Student: The target is a bacterial arsenate reductase: MTVSILHNPRCSKSRATLALLDEHDVKVDVILYLEDTPSVDELKSIISKLGIEAHELIRFNESVAGDLGIKTTDERSQQEWIELMVNNPILIERPVVISSDKAAIGRPPENVLDII
The starting design is an 81-residue minibinder: SLEALIERIYRRVDREEAGMPEEVVDRYEYAAVRFMEEALEVASDREGYVREYRRRYRPDNPEAREYFRFVFRATLEVLDE

Predicted starting complex, target first:
Amino acid sequence: MTVSILHNPRCSKSRATLALLDEHDVKVDVILYLEDTPSVDELKSIISKLGIEAHELIRFNESVAGDLGIKTTDERSQQEWIELMVNNPILIERPVVISSDKAAIGRPPENVLDII
Amino acid sequence: SLEALIERIYRRVDREEAGMPEEVVDRYEYAAVRFMEEALEVASDREGYVREYRRRYRPDNPEAREYFRFVFRATLEVLDE
């Protein structure tokens, strides 16, 4: 079984999640999403697999969120939130592990065990 | 190599932050780790790292300062090995 991970090496949860996948002998395609950002369509697919709304994937505590003036109470379309994340990938919550039909956010890292 | 050094620092930081509030780690770790890596890219010996760190250090609130100091301390401990 092969999964993808939206990985940030500078994030402890992202490192722990990748290590957990290695411990379970899961083959992992590592996506350094800050450099190789998912397209709008790819992010739509990931959000659908997560079973969440687009704004729930946003890290509102990032300084970029403050610079952009975005808040959790903003009413934007799903498309608008996705475009914000594609254009500002630091806003994307990490890590995200994606299988063919499911996804999970590794917070805590053990959440990803539900989809492998 | 610098990559191996950074990996050792990651392991040290991960071990030592286990008792910290998750919210604090989540808020500051990217900035603090990036700052550490950028300083090490300029100078990876202890003396050079301390000089570069002090020259660039600008956290603006007590909580950020505390986390940046934690990463700084962890980094020095690895450099002293």
How does it sit on the target?

Tutor: The structures and binding effects here are all computed estimates, and none is measured. On the binder's first helix, Tyr10 rests against target Pro9 and Arg15, Asp14 pairs with Arg15, and Glu17 hydrogen-bonds to Ser12.

On its second helix, Glu22 pairs with target Lys13. Asp26 forms salt bridges with Arg59 and Arg107, a hydrogen bond to Asn61 and a backbone hydrogen bond to Arg59, though it lies near the target's acidic Glu93. Glu29 nestles against Cys11 and Ser12, bonding to the serine's side chain and backbone. Tyr30 touches target Asn8, Arg10, Leu34 and Ile90, while Val33, Arg34 and Glu37 gather around target Arg10. This design is our first reference.

Student: Is glutamate in place of Asp26 expected to enhance or reduce affinity?

Tutor: It is expected to reduce it greatly. Both salt bridges survive, but the hydrogen bonds to target Asn61 and Arg59 go. Glutamate is one carbon longer, so reach seems to matter as well as charge.

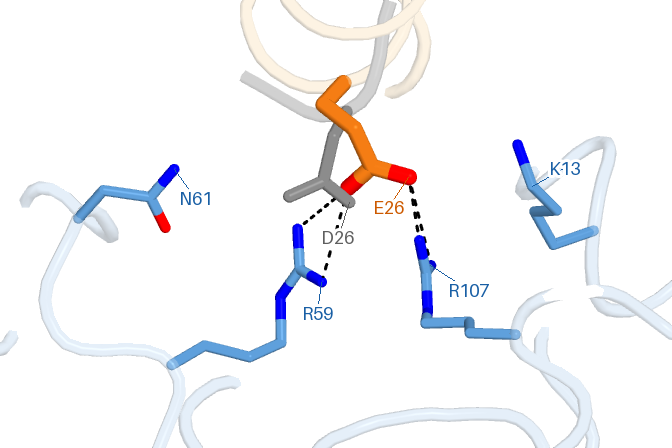
Glutamate (orange) in place of Asp26 (gray), with target Arg59, Asn61 and Arg107 in blue. Each close-up shows one of several predicted models, with close polar atoms joined by dashes; a bond that most other predictions lack is treated as absent in the text.

Student: True or false: arginine in place of Asp26 would outperform the reference.

Tutor: False, it is predicted to bind far worse. No reliable bound arrangement emerges, plausibly because a positive side chain now faces target Arg59 and Arg107.

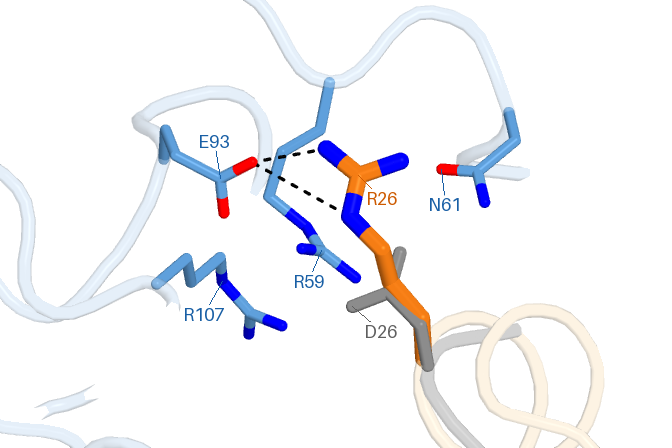
Arginine in place of Asp26, with target Arg59, Asn61, Glu93 and Arg107.

Student: What's the binding outcome of asparagine in place of Tyr30?

Tutor: A predicted improvement. Asparagine gives up the ring's contacts with target Arg10 and Leu34, still touches Ile90, and hydrogen-bonds to Asn8. Binder Glu29 also gains a salt bridge with target Arg94. These polar links apparently outweigh the lost packing, and this mutant becomes the reference.

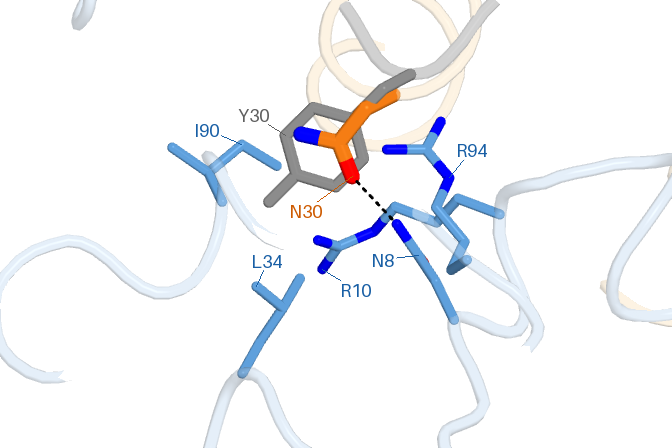
Asparagine in place of Tyr30, with target Asn8, Arg10, Leu34, Ile90 and Arg94.

Student: Should affinity rise or fall with phenylalanine in place of Tyr10, lysine in place of Asp14 and threonine in place of Val33?

Tutor: It is expected to fall sharply, and the mutant cannot be placed with confidence. Lysine puts a positive charge where Asp14 pairs with target Arg15, a likely cost, but the mutations beside target Pro9 and Arg10 may contribute too.

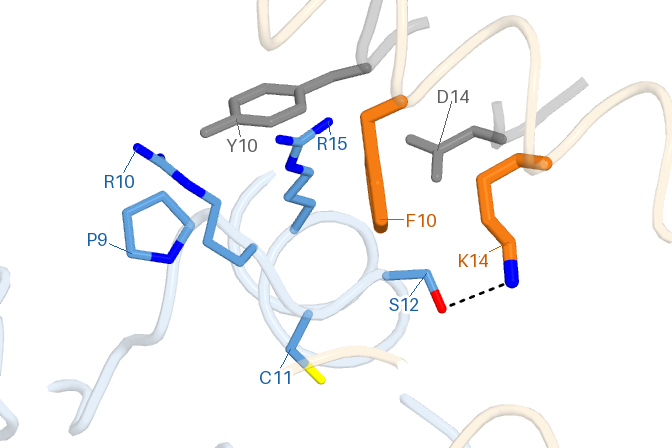
Phenylalanine in place of Tyr10 and lysine in place of Asp14, with target Pro9 and Arg15.

Student: True or false: glutamine in place of Glu22, alanine in place of Asp26 and proline in place of Arg27 would beat the reference.

Tutor: False, modelled binding is much weaker. The salt bridges to target Lys13, Arg59 and Arg107 vanish, as does the hydrogen bond to Asn61. Pro27 now leans on Asn61 and Glu29 on Arg10, apparently little compensation. Proline may also strain the helix.

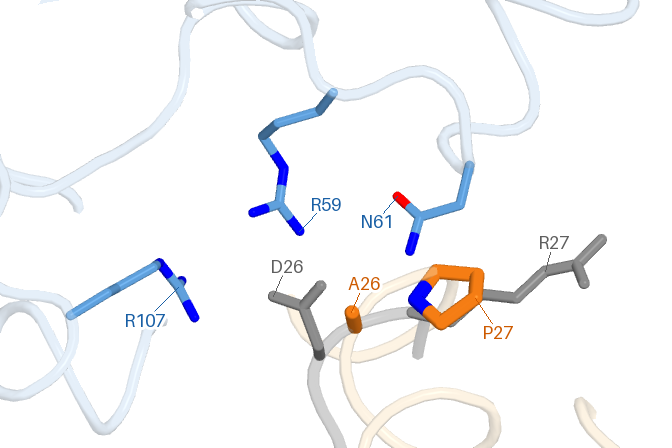
Alanine in place of Asp26 and proline in place of Arg27, with target Arg59, Asn61 and Arg107.

Student: What comes of arginine in place of both Glu17 and Glu22, with serine in place of Glu29?

Tutor: A large predicted reduction, with no trustworthy placement. In the reference these glutamates engage target Ser12, Lys13 and Arg94. Removing acids while adding positive charges probably suits this basic surface poorly, though no single mutation can be blamed.

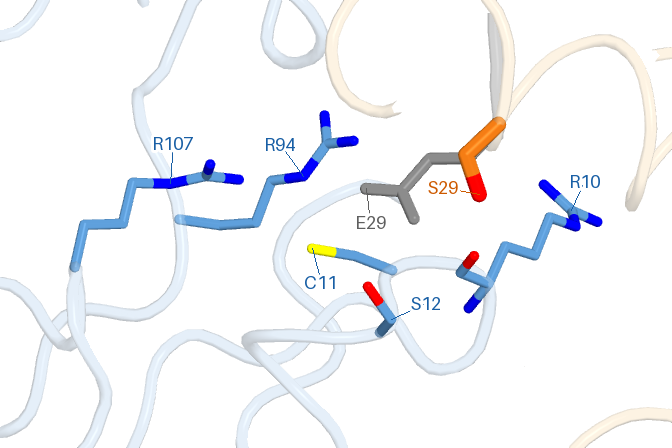
Serine in place of Glu29, overlaid on the reference pose, with target Cys11, Ser12 and Arg94.

Student: Would threonine in place of Asp26 enhance affinity or reduce it?

Tutor: It is expected to reduce it, less severely than glutamate or arginine. Threonine hydrogen-bonds to target Arg59 through both backbone and side chain, and binder Arg27 settles against Asn61. That may partly offset losing the salt bridges and the bond to Asn61.

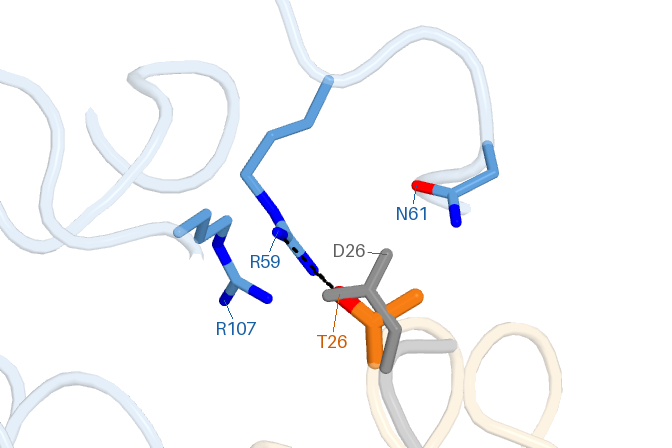
Threonine in place of Asp26, with target Arg59, Asn61 and Arg107.

Student: True or false: leucine in place of Glu29 would bind better than the reference.

Tutor: False, it is predicted to do far worse, and its position on the target is uncertain. A hydrocarbon side chain can neither hydrogen-bond to target Ser12 nor pair with Arg94, which probably explains the loss.

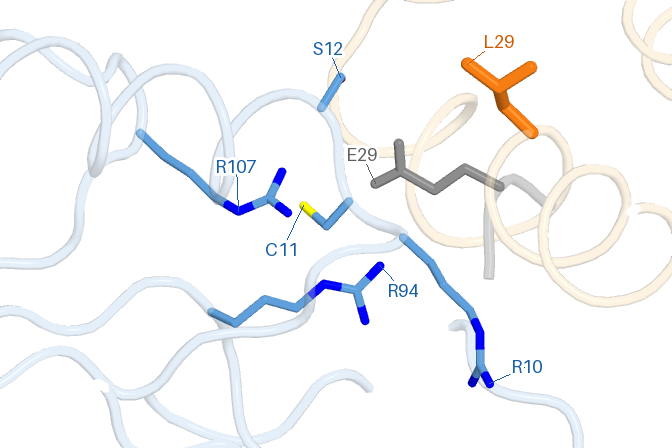
Leucine in place of Glu29, overlaid on the reference pose, with target Cys11, Ser12 and Arg94.

Student: What happens with glutamate in place of Asp26, isoleucine in place of Glu29 and glutamine in place of Arg34?

Tutor: Computed binding drops steeply, with no dependable complex. Glu26 is already costly alone, and isoleucine cannot supply Glu29's polar links to target Ser12 and Arg94. The glutamine's own effect cannot be separated out.

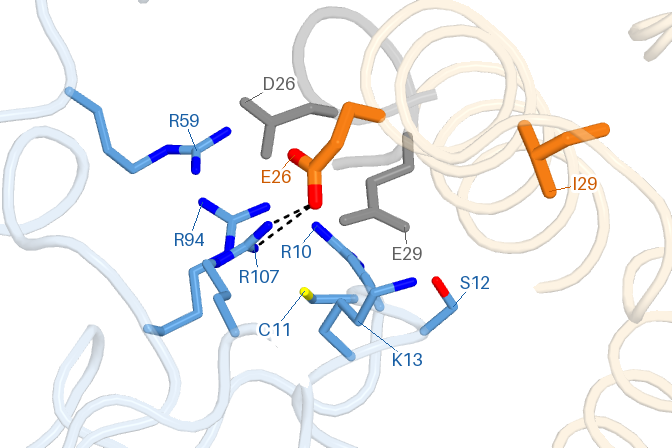
Glutamate in place of Asp26 and isoleucine in place of Glu29, with target Ser12, Arg59, Arg94 and Arg107.

Student: Is valine in place of Glu29 likely to strengthen or weaken binding?

Tutor: It is expected to weaken it greatly, again without a convincing fit. Like leucine, valine offers target Ser12 and Arg94 no polar partner, which suggests that the missing carboxylate matters more than the replacement's size.

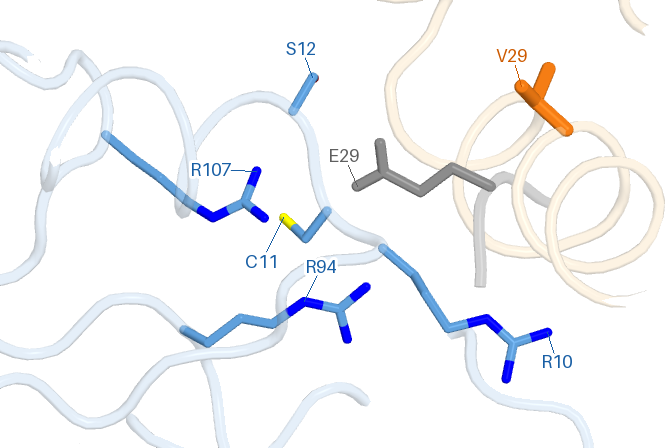
Valine in place of Glu29, with target Cys11, Ser12 and Arg94.

Student: True or false: leucine in place of Asp26 would outperform the reference.

Tutor: False, it falls far behind in the prediction. Of the aspartate's bonds, only the backbone one to target Arg59 remains. Binder Glu22 also loses Lys13, and Glu29 loses its bond to the Ser12 side chain, so the disturbance seems to spread along the helix.

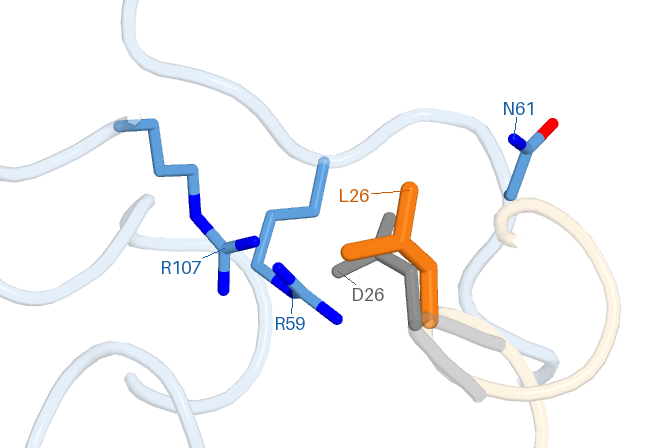
Leucine in place of Asp26, with target Arg59, Asn61 and Arg107.

Student: What's the outcome of asparagine in place of Glu17, glutamine in place of Arg27 and tryptophan in place of Asn30?

Tutor: A reduction in predicted binding. Asn17 only grazes target Ser12, while Gln27 gains a hydrogen bond to the Asn61 backbone. Trp30 lies against target Arg10, Leu34 and Ile90 but lacks the bond to Asn8, and binder Glu29 switches from Arg94 to Arg15. The new contacts seem not to repay the lost ones.

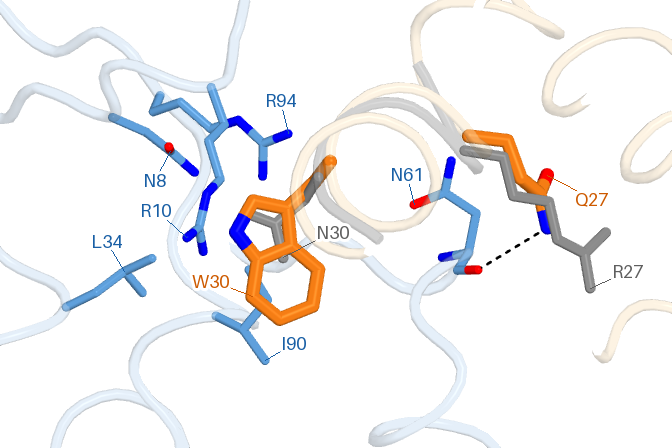
Tryptophan in place of Asn30 and glutamine in place of Arg27, with target Asn8, Arg10, Leu34, Asn61 and Ile90.

Student: Should isoleucine in place of Val25, valine in place of Glu29 and glutamine in place of Arg34 raise or lower affinity?

Tutor: They are expected to lower it greatly, leaving the binder's placement unresolved. Val25 only brushes target Ser12 in the reference, whereas Glu29 bonds to it. Val29 is very costly alone and could account for the result.

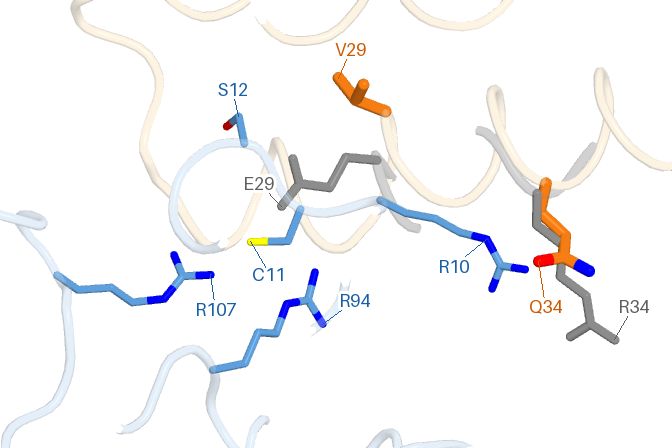
Valine in place of Glu29 and glutamine in place of Arg34, overlaid on the reference pose, with target Arg10, Ser12 and Arg94.

Student: True or false: isoleucine in place of Met20, leucine in place of Arg34 and threonine in place of Asp45 would beat the reference.

Tutor: True, predicted binding improves. Binder Leu34 keeps the contact with target Arg10 without setting two positive charges side by side, and Asn30 gains a hydrogen bond to that arginine. Relieved repulsion is a plausible reason. Loop positions 20 and 45 make no lasting target contact before or after, but indirect effects remain possible. All three mutations join Asn30 in the new reference.

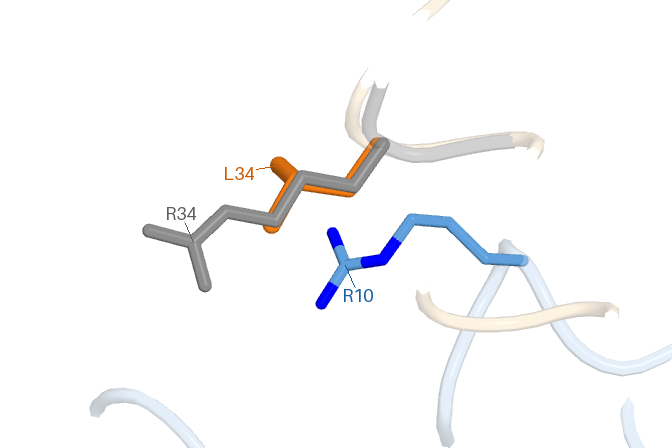
Leucine in place of Arg34, with target Arg10.

Student: What follows from tryptophan in place of both Glu22 and Asn30, with valine in place of binder Leu34?

Tutor: A large reduction in modelled binding. Trp22 rests on target Lys13 and Arg107 without a salt bridge, Trp30 forfeits the hydrogen bonds to Asn8 and Arg10, and Val34 still touches Arg10. Elsewhere, binder Tyr10 leaves Pro9, Asp26 loses its bond to Asn61, and Glu29 again trades Arg94 for Arg15. Bulk seems a poor substitute for these polar contacts.

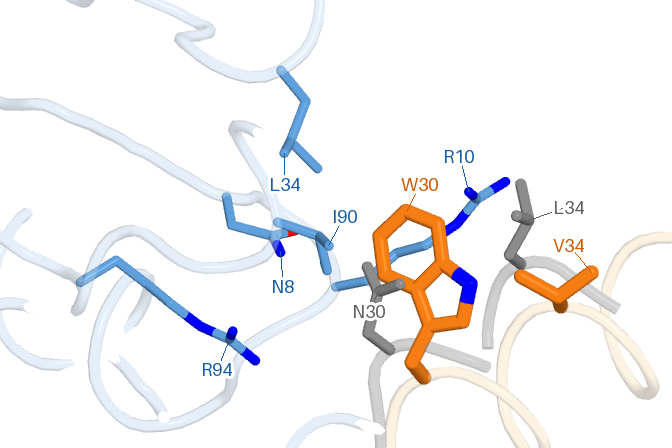
Tryptophan in place of Asn30 and valine in place of binder Leu34, with target Asn8, Arg10, Leu34 and Ile90.

Student: Is histidine in place of Asn30 expected to enhance or reduce affinity?

Tutor: Neither, the predictions are about level, so the reference stays. Histidine keeps the hydrogen bond to target Asn8 and the contact with Ile90. It lacks the bond to Arg10, which suggests that this one is dispensable.

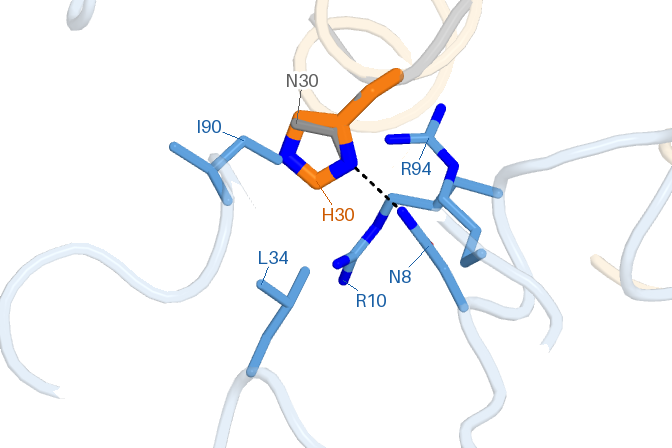
Histidine in place of Asn30, with target Asn8, Arg10 and Ile90.

Student: Which design is best overall?

Tutor: The one carrying Ile20, Asn30, Leu34 and Thr45. Its interface is modelled with confidence, and it is predicted to bind far better than the start: SLEALIERIYRRVDREEAGIPEEVVDRYENAAVLFMEEALEVASTREGYVREYRRRYRPDNPEAREYFRFVFRATLEVLDE

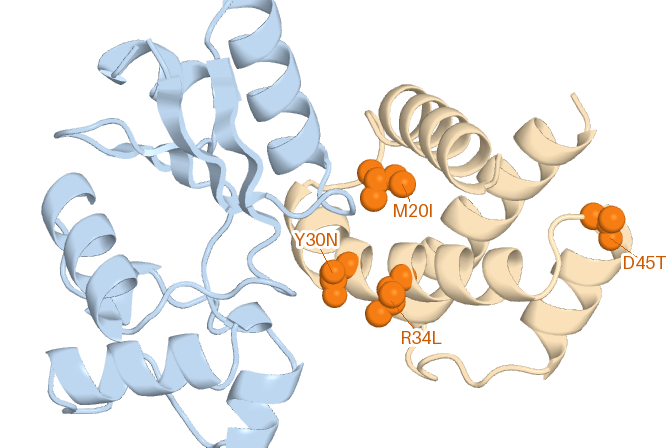
The final complex, with the target pale blue, the binder pale orange and side chains that differ from the start as orange spheres.

Student: What does this target want from a binder?

Tutor: The predictions favor an acidic helix face with precise reach: aspartate at 26 for target Arg59, Asn61 and Arg107, and glutamate at 29 for Ser12 and Arg94. At 30 they favor asparagine or histidine, which can hydrogen-bond to target Asn8. An uncharged leucine at 34 appears to suit target Arg10, although it never comes as a lone mutation. Binder Tyr10, Asp14, Glu17, Glu22, Val33 and Glu37 complete the interface, with their individual worth untested.

The predictions argue against replacing Asp26, even with glutamate, against hydrophobic residues at 29 and large rings at 30, and against adding positive charge opposite this arginine-rich surface.